# Mutating a nanobody against a Belnapia DUF6894 protein

The target was a DUF6894 domain-containing protein from Belnapia, possibly a single domain of it. Every structure, gain, loss and neutral effect described here was computed rather than measured.

Target sequence: MPRFFLHVRTDEDLISDPEGSELPDLISAQNEALVGLRQLVADSIRGSRIPVVQQIEIADEVGQILATVRFQDALQSLEADYRR

Starting nanobody (VHH): QVQLQESGGGLVQAGGSLRLSCATSTHLFSFYAIAWFRQAPGKEREFVAVLKILTGRADYANSVKNRFTISRDNAKNTVYLQMNSLKPEDTAVYYCAARNWDSAGNSEGAFGNWGQGTQVTVSS

The two are predicted to dock like this:
């Protein structure tokens, strides 16, 4: 399985993922990133003191950015669930 | 600095089950990997399992694979260790430990924050 690195971009820094995860494909990596961002949104609502997270940048083993999953995508996903 | 508190230890017969809990004091929970380590009397502390909170990915020591399951409740900022098919050799003090997302490894030295431990005793 290919290995993807899910780096967390904040307003101040990039928090690197040094281990990465073995996932079947890029779509799976994007879904993992979305799950993580939804958790960070939930943490922010509970008044946590986390940095302002902007996005997760998905890289391959050579550091090339393959996709970006944005904080806004996580907000829209949560909003859609409530509108049902 | 994150504070960790283990609970759920006790005495159980071989073949039995226990669930340990590791409650954390931080709302930065998603930025941690939380691990369980154990230490039997006279032995070095050994890795048991780890969960990368952000993604839910887990890894296990070979000695506990398929018997133990690490999981999380993100609303409670708590990590669980479900221990099934317990053996006398699982008797130890179990510690939870935390490292940041940007750290790597399952060695004791990779973890900067530790709980005080909970005793698990498995009788034959």

The starting design, the first incumbent, could not be placed on the target with confidence. Each candidate was built from the incumbent, the best design so far, and compared with it. Mutations always refer to the binder, and numbering runs sequentially along each chain, not by an antibody scheme.

## 1. T55N+A104L

This candidate put an amide in CDR2 and a larger hydrophobe in CDR3, where neither old residue had assignable contacts. The result was a predicted loss. Placement stayed uncertain, leaving no structural explanation.

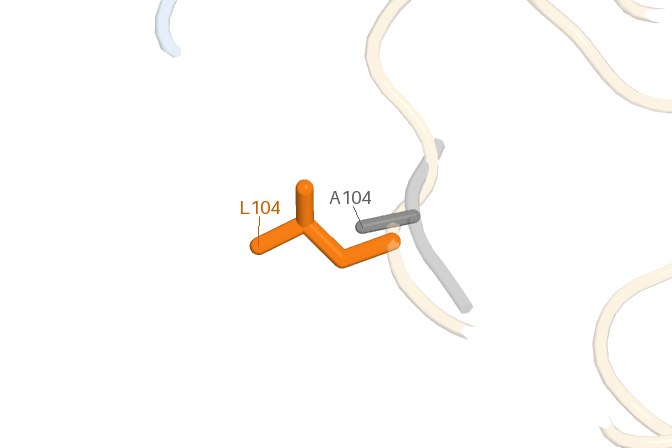
A104L, with the old binder overlaid on the new pose, the old side chain gray and the new one orange; target residues, otherwise blue, are too distant to appear. Dashes in these pictures mark polar contacts in a single prediction; the text follows the consensus of the predictions, so the two can differ.

## 2. L28M+L54N

Two leucines without known partners became methionine in CDR1 and polar asparagine in CDR2. The pair was predicted to be damaging, and no reliable pose emerged to show why.

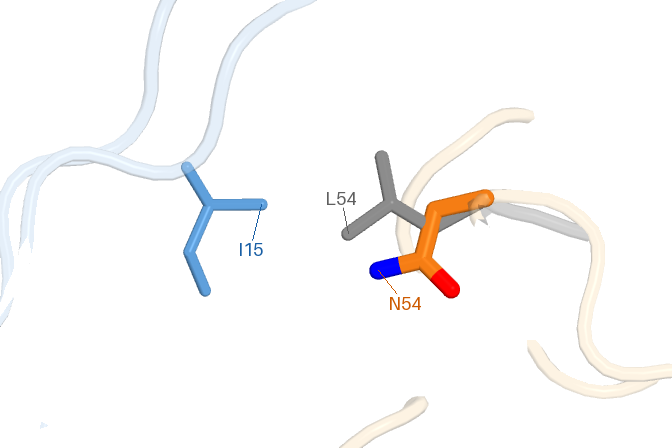
L54N near target I15, with the old binder overlaid on the new pose.

## 3. H27S+R99H

CDR1 gave up an imidazole and CDR3 a positive charge, neither with a defined contact. A predicted loss followed, again without a trustworthy interface.

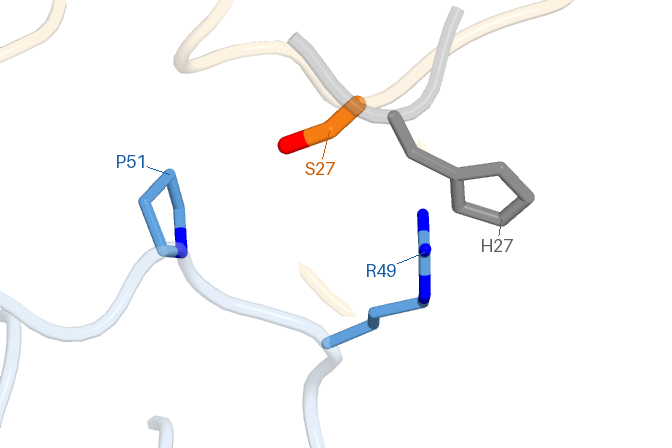
H27S near target R49 and P51, with the old binder overlaid on the new pose.

## 4. T55L+W101P

Leucine replaced a CDR2 threonine and proline a bulky CDR3 tryptophan, both with unknown partners. The mutations were predicted to be tolerated, with little change either way. The pose remained unresolved, and neither was kept.

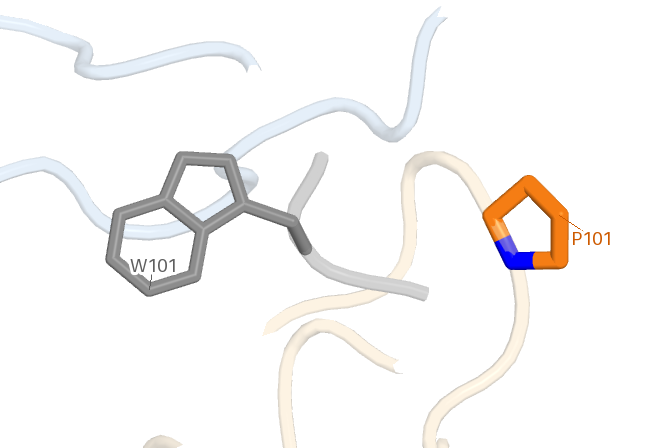
W101P, with the old binder overlaid on the new pose and no target residue near enough to draw.

## 5. W101L+A104G

Two CDR3 residues with no established contacts were made smaller. This brought a predicted loss, which the still uncertain placement could not explain.

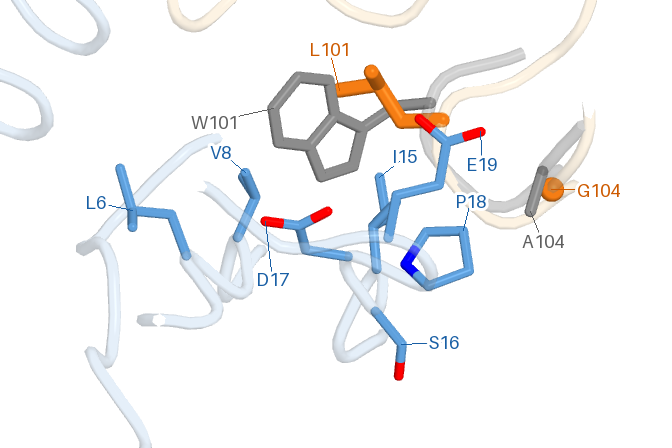
W101L+A104G with target L6, V8 and I15 through E19.

## 6. L54I+G105Q

CDR2 received a beta-branched isomer of leucine, and a flexible CDR3 glycine became glutamine. Neither original had a known partner. The combination was predicted to be damaging and gave no dependable pose, so the starting design remained the incumbent.

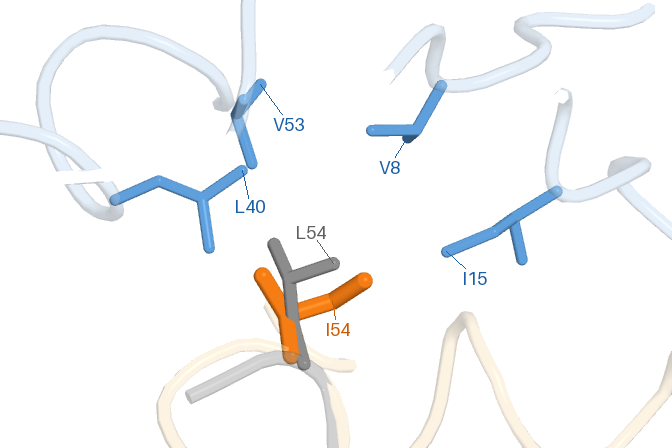
L54I near target V8, I15, L40 and V53, with the old binder overlaid on the new pose.

## 7. W101Y+A104K

A smaller aromatic and a long cationic side chain entered CDR3, replacing residues with undefined contacts. The outcome was a large predicted gain, and this candidate became the incumbent.

The binder now adopted a confident pose, with its Y101 against target I15 and its K104 along target E19. Lysine plausibly suited this acidic loop, although the contributions of the two mutations could not be separated.

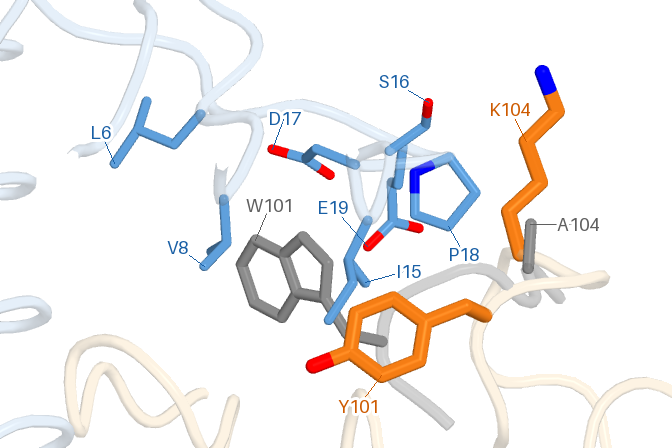
W101Y+A104K with target L6, V8 and I15 through E19.

## 8. L54V+R57K

Both mutations shortened CDR2 side chains. Binder L54 had nestled among target V8, G36, L40 and I56, while binder R57 had formed a salt bridge with target E32. The predicted loss was large.

The pose became uncertain again. Valine may have underfilled the hydrophobic patch, and lysine may have lacked arginine's reach and hydrogen-bonding geometry.

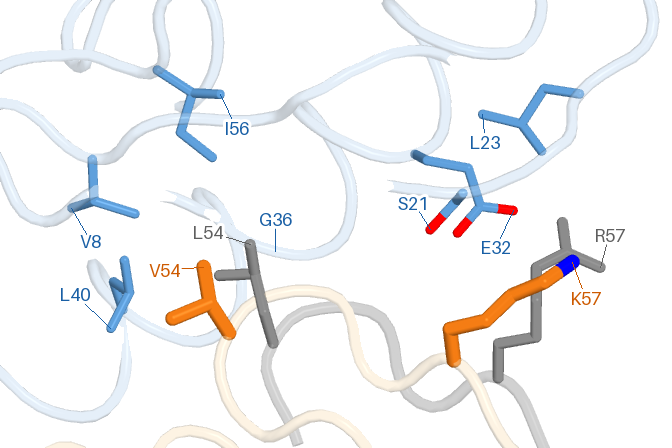
L54V+R57K with target residues including V8, E32, G36, L40 and I56.

## 9. F29K+K104Y

CDR1 traded an aromatic for a charge, and CDR3 did the reverse. Binder F29 had rested on target Q39, L40 and D43, and binder K104 on target E19. The pair was predicted to be severely damaging.

No reliable placement survived. Losing nonpolar cover over target L40, a positive charge beside target E19, or both could have been responsible.

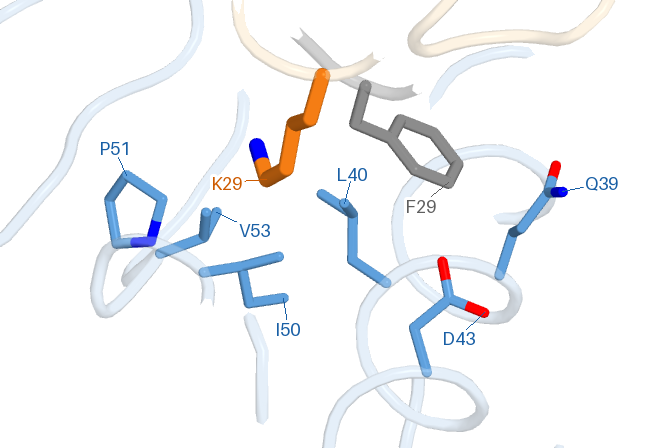
F29K with target Q39, L40, D43, I50, P51 and V53.

## 10. L54E+T55N

In CDR2, an acid replaced the leucine contacting target V8, G36, L40 and I56, and an amide replaced the threonine against target E32. A large predicted loss resulted.

The binder could no longer be placed confidently. A carboxylate would probably be costly to bury in that patch, especially near target E32, but T55N may also have contributed.

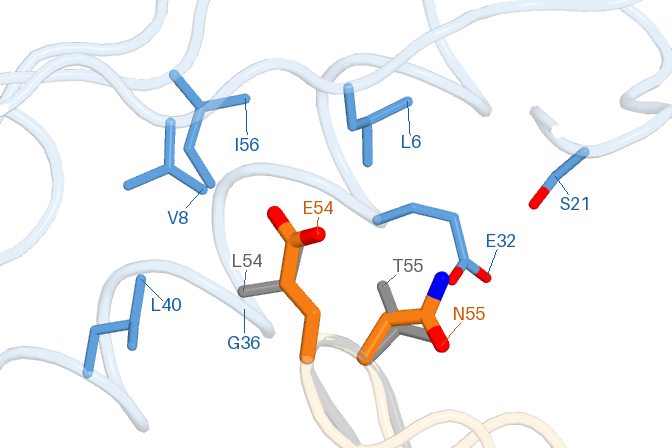
L54E+T55N overlaid on the earlier pose, with target residues including V8, E32, G36, L40 and I56.

## 11. F31L+Y101R

Binder F31 in CDR1 had lacked a consistent partner, whereas binder Y101 had leaned on target I15. Changing them to leucine and arginine was predicted to be advantageous, and both mutations entered the incumbent.

Binder R101 formed a salt bridge with target D13 and a hydrogen bond to the target L14 backbone, while binder L31 only grazed target I15. The pose shifted: binder F29 exchanged target Q39 and D43 for V53, binder L54 reached target L6, binder Y32 left target E19, and framework N74 hydrogen-bonded to target D43. Arginine's polar contacts offered a likely explanation, though F31L and the shift may have shared in the gain.

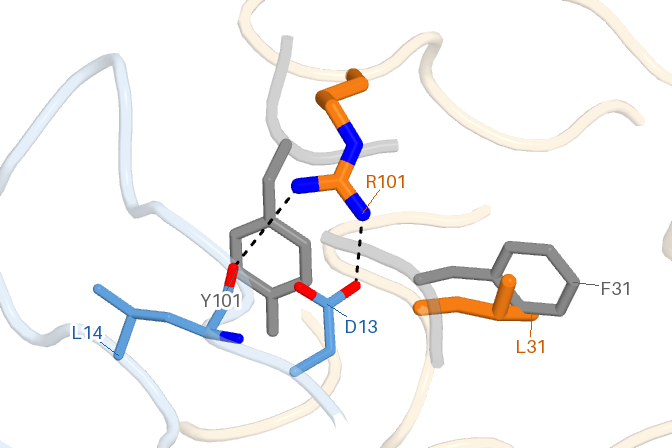
F31L+Y101R near target D13 and L14, with the old binder overlaid on the new pose.

## 12. L28R+K104A

This candidate added a positive charge to CDR1 and removed one from CDR3. Binder L28 had made no persistent contact, and binder K104 had lain across target P18 and E19. The prediction was a large loss.

Binder R28 paired with target D13 and touched target P51, but binder A104 reached only target P18. The pose moved, adding hydrogen bonds from binder S30 to target D43 and from binder K52 to the target G20 backbone. Meanwhile, binder F29 left target L40 and V53, and binder Y32 lost its hydrogen bond to target D17. The new polar contacts apparently could not repay those losses.

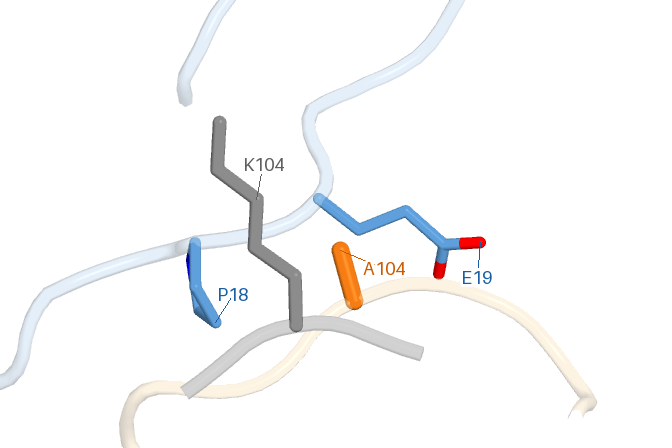
K104A with target P18 and E19.

## 13. F29L+S30R

In CDR1, leucine replaced the phenylalanine covering target L40 and V53, and arginine replaced a serine that had just brushed target I15. Together they were predicted to be strongly damaging.

Binder L29 held only target L40. Binder R30 lay against target I15 and formed salt bridges with target E12 and D13, while binder R101 lost target D13 and L14, and binder L54 lost target L6. The two arginines may have competed for one acid, compounding the thinner packing.

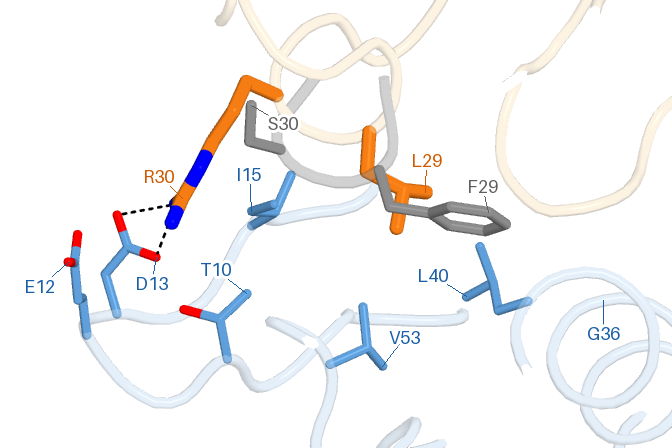
F29L+S30R with target residues including E12, D13, I15, L40 and V53.

## 14. F29I+L54F

CDR1 lost an aromatic ring and CDR2 acquired one. Binder F29 had contacted target L40 and V53, and binder L54 had contacted target L6, V8, G36 and I56. A predicted gain made this candidate the incumbent.

Binder I29 preserved both contacts, and binder F54 spread across target V8, A33, G36, L37, L40 and I56. The ring probably filled the space between helix and strands more completely, although neither mutation was tested alone.

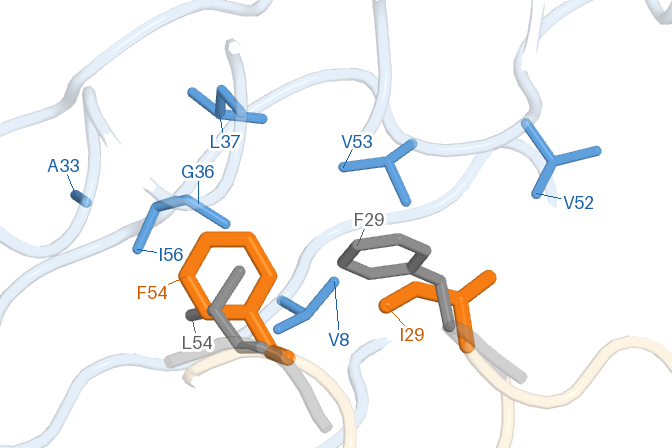
F29I+L54F with target V8, A33, G36, L37, V52, V53 and I56.

## 15. I29Y+K104R

Both side chains grew: binder I29 had sat on target L40 and V53, and binder K104 on target P18 and E19. The change was predicted to be damaging.

Binder R104 kept its partners and added a hydrogen bond to the target P18 backbone. Binder Y29 touched target L40, I50 and D43, hydrogen-bonding to the last, but missed target V53. Binder H27 gained packing against target R49, while binder F54 lost target L40. Disturbed hydrophobic packing may have outweighed the added hydrogen bonds.

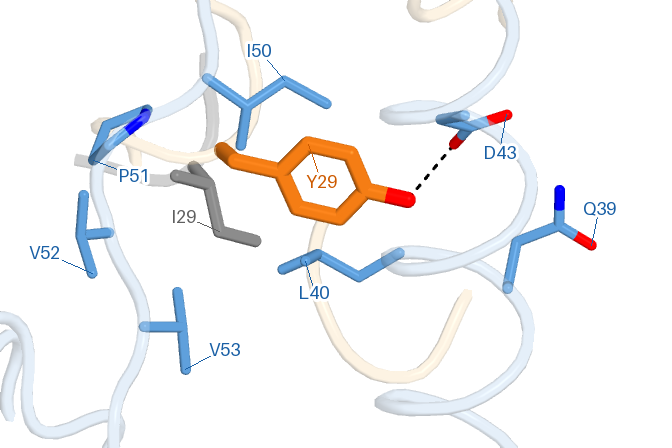
I29Y with target residues including L40, D43, I50 and V53.

## 16. R101P+G105D

Proline and aspartate entered CDR3, where binder R101 had engaged target D13 and L14, and the binder G105 backbone had hydrogen-bonded to target E19. The candidate showed a predicted loss, and the incumbent stood.

Binder P101 merely skimmed target P18, binder D105 found no stable partner, and binder K104 slipped off target E19. Removing a cation and adding an anion probably suited this acidic loop poorly.

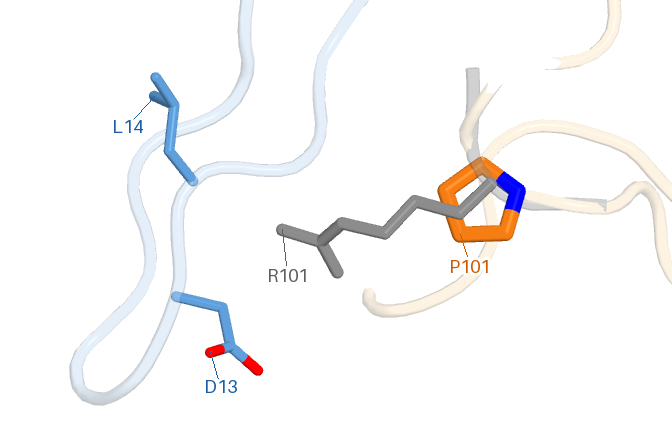
R101P with target D13 and L14.

## The resulting design

Candidate 14 was best overall, carrying F29I+F31L+L54F+W101R+A104K relative to the start. It showed a large predicted gain over that design and a confidently modelled interface.

Final sequence: QVQLQESGGGLVQAGGSLRLSCATSTHLISLYAIAWFRQAPGKEREFVAVLKIFTGRADYANSVKNRFTISRDNAKNTVYLQMNSLKPEDTAVYYCAARNRDSKGNSEGAFGNWGQGTQVTVSS

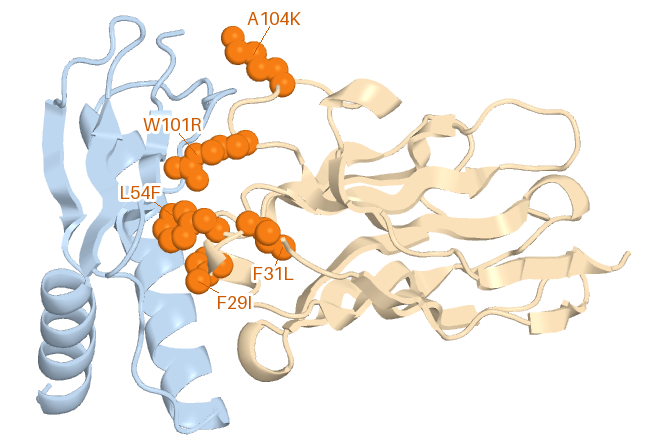
The whole final complex, with the target pale blue, the binder pale orange and side chains that differ from the start as orange spheres.

## What this target wants from a binder

The predictions favored hydrophobic packing around the target's helix, together with positive charge along its acidic loop. Binder position 54 suited a large hydrophobe, with phenylalanine spanning the patch around target V8, L37 and I56. Binder position 29 suited isoleucine or phenylalanine, each able to reach both target L40 and V53.

Along the loop, the favored design placed R101 at target D13, K104 across target P18 and E19, and the G105 backbone at target E19, which also formed salt bridges with binder K52 and R99. Binder T55 and R57 met target E32, and binder H27, Y32 and N74 hydrogen-bonded to target R49, D17 and D43, respectively.

Because mutations came in pairs, individual preferences remained inferences. The predictions argued against small or polar residues at binder position 54, removing the charge at 101 or 104, an acid at 105, and extra CDR1 arginines near target D13. New salt bridges and hydrogen bonds were not favored when they came at the expense of packing on target L40 and V53.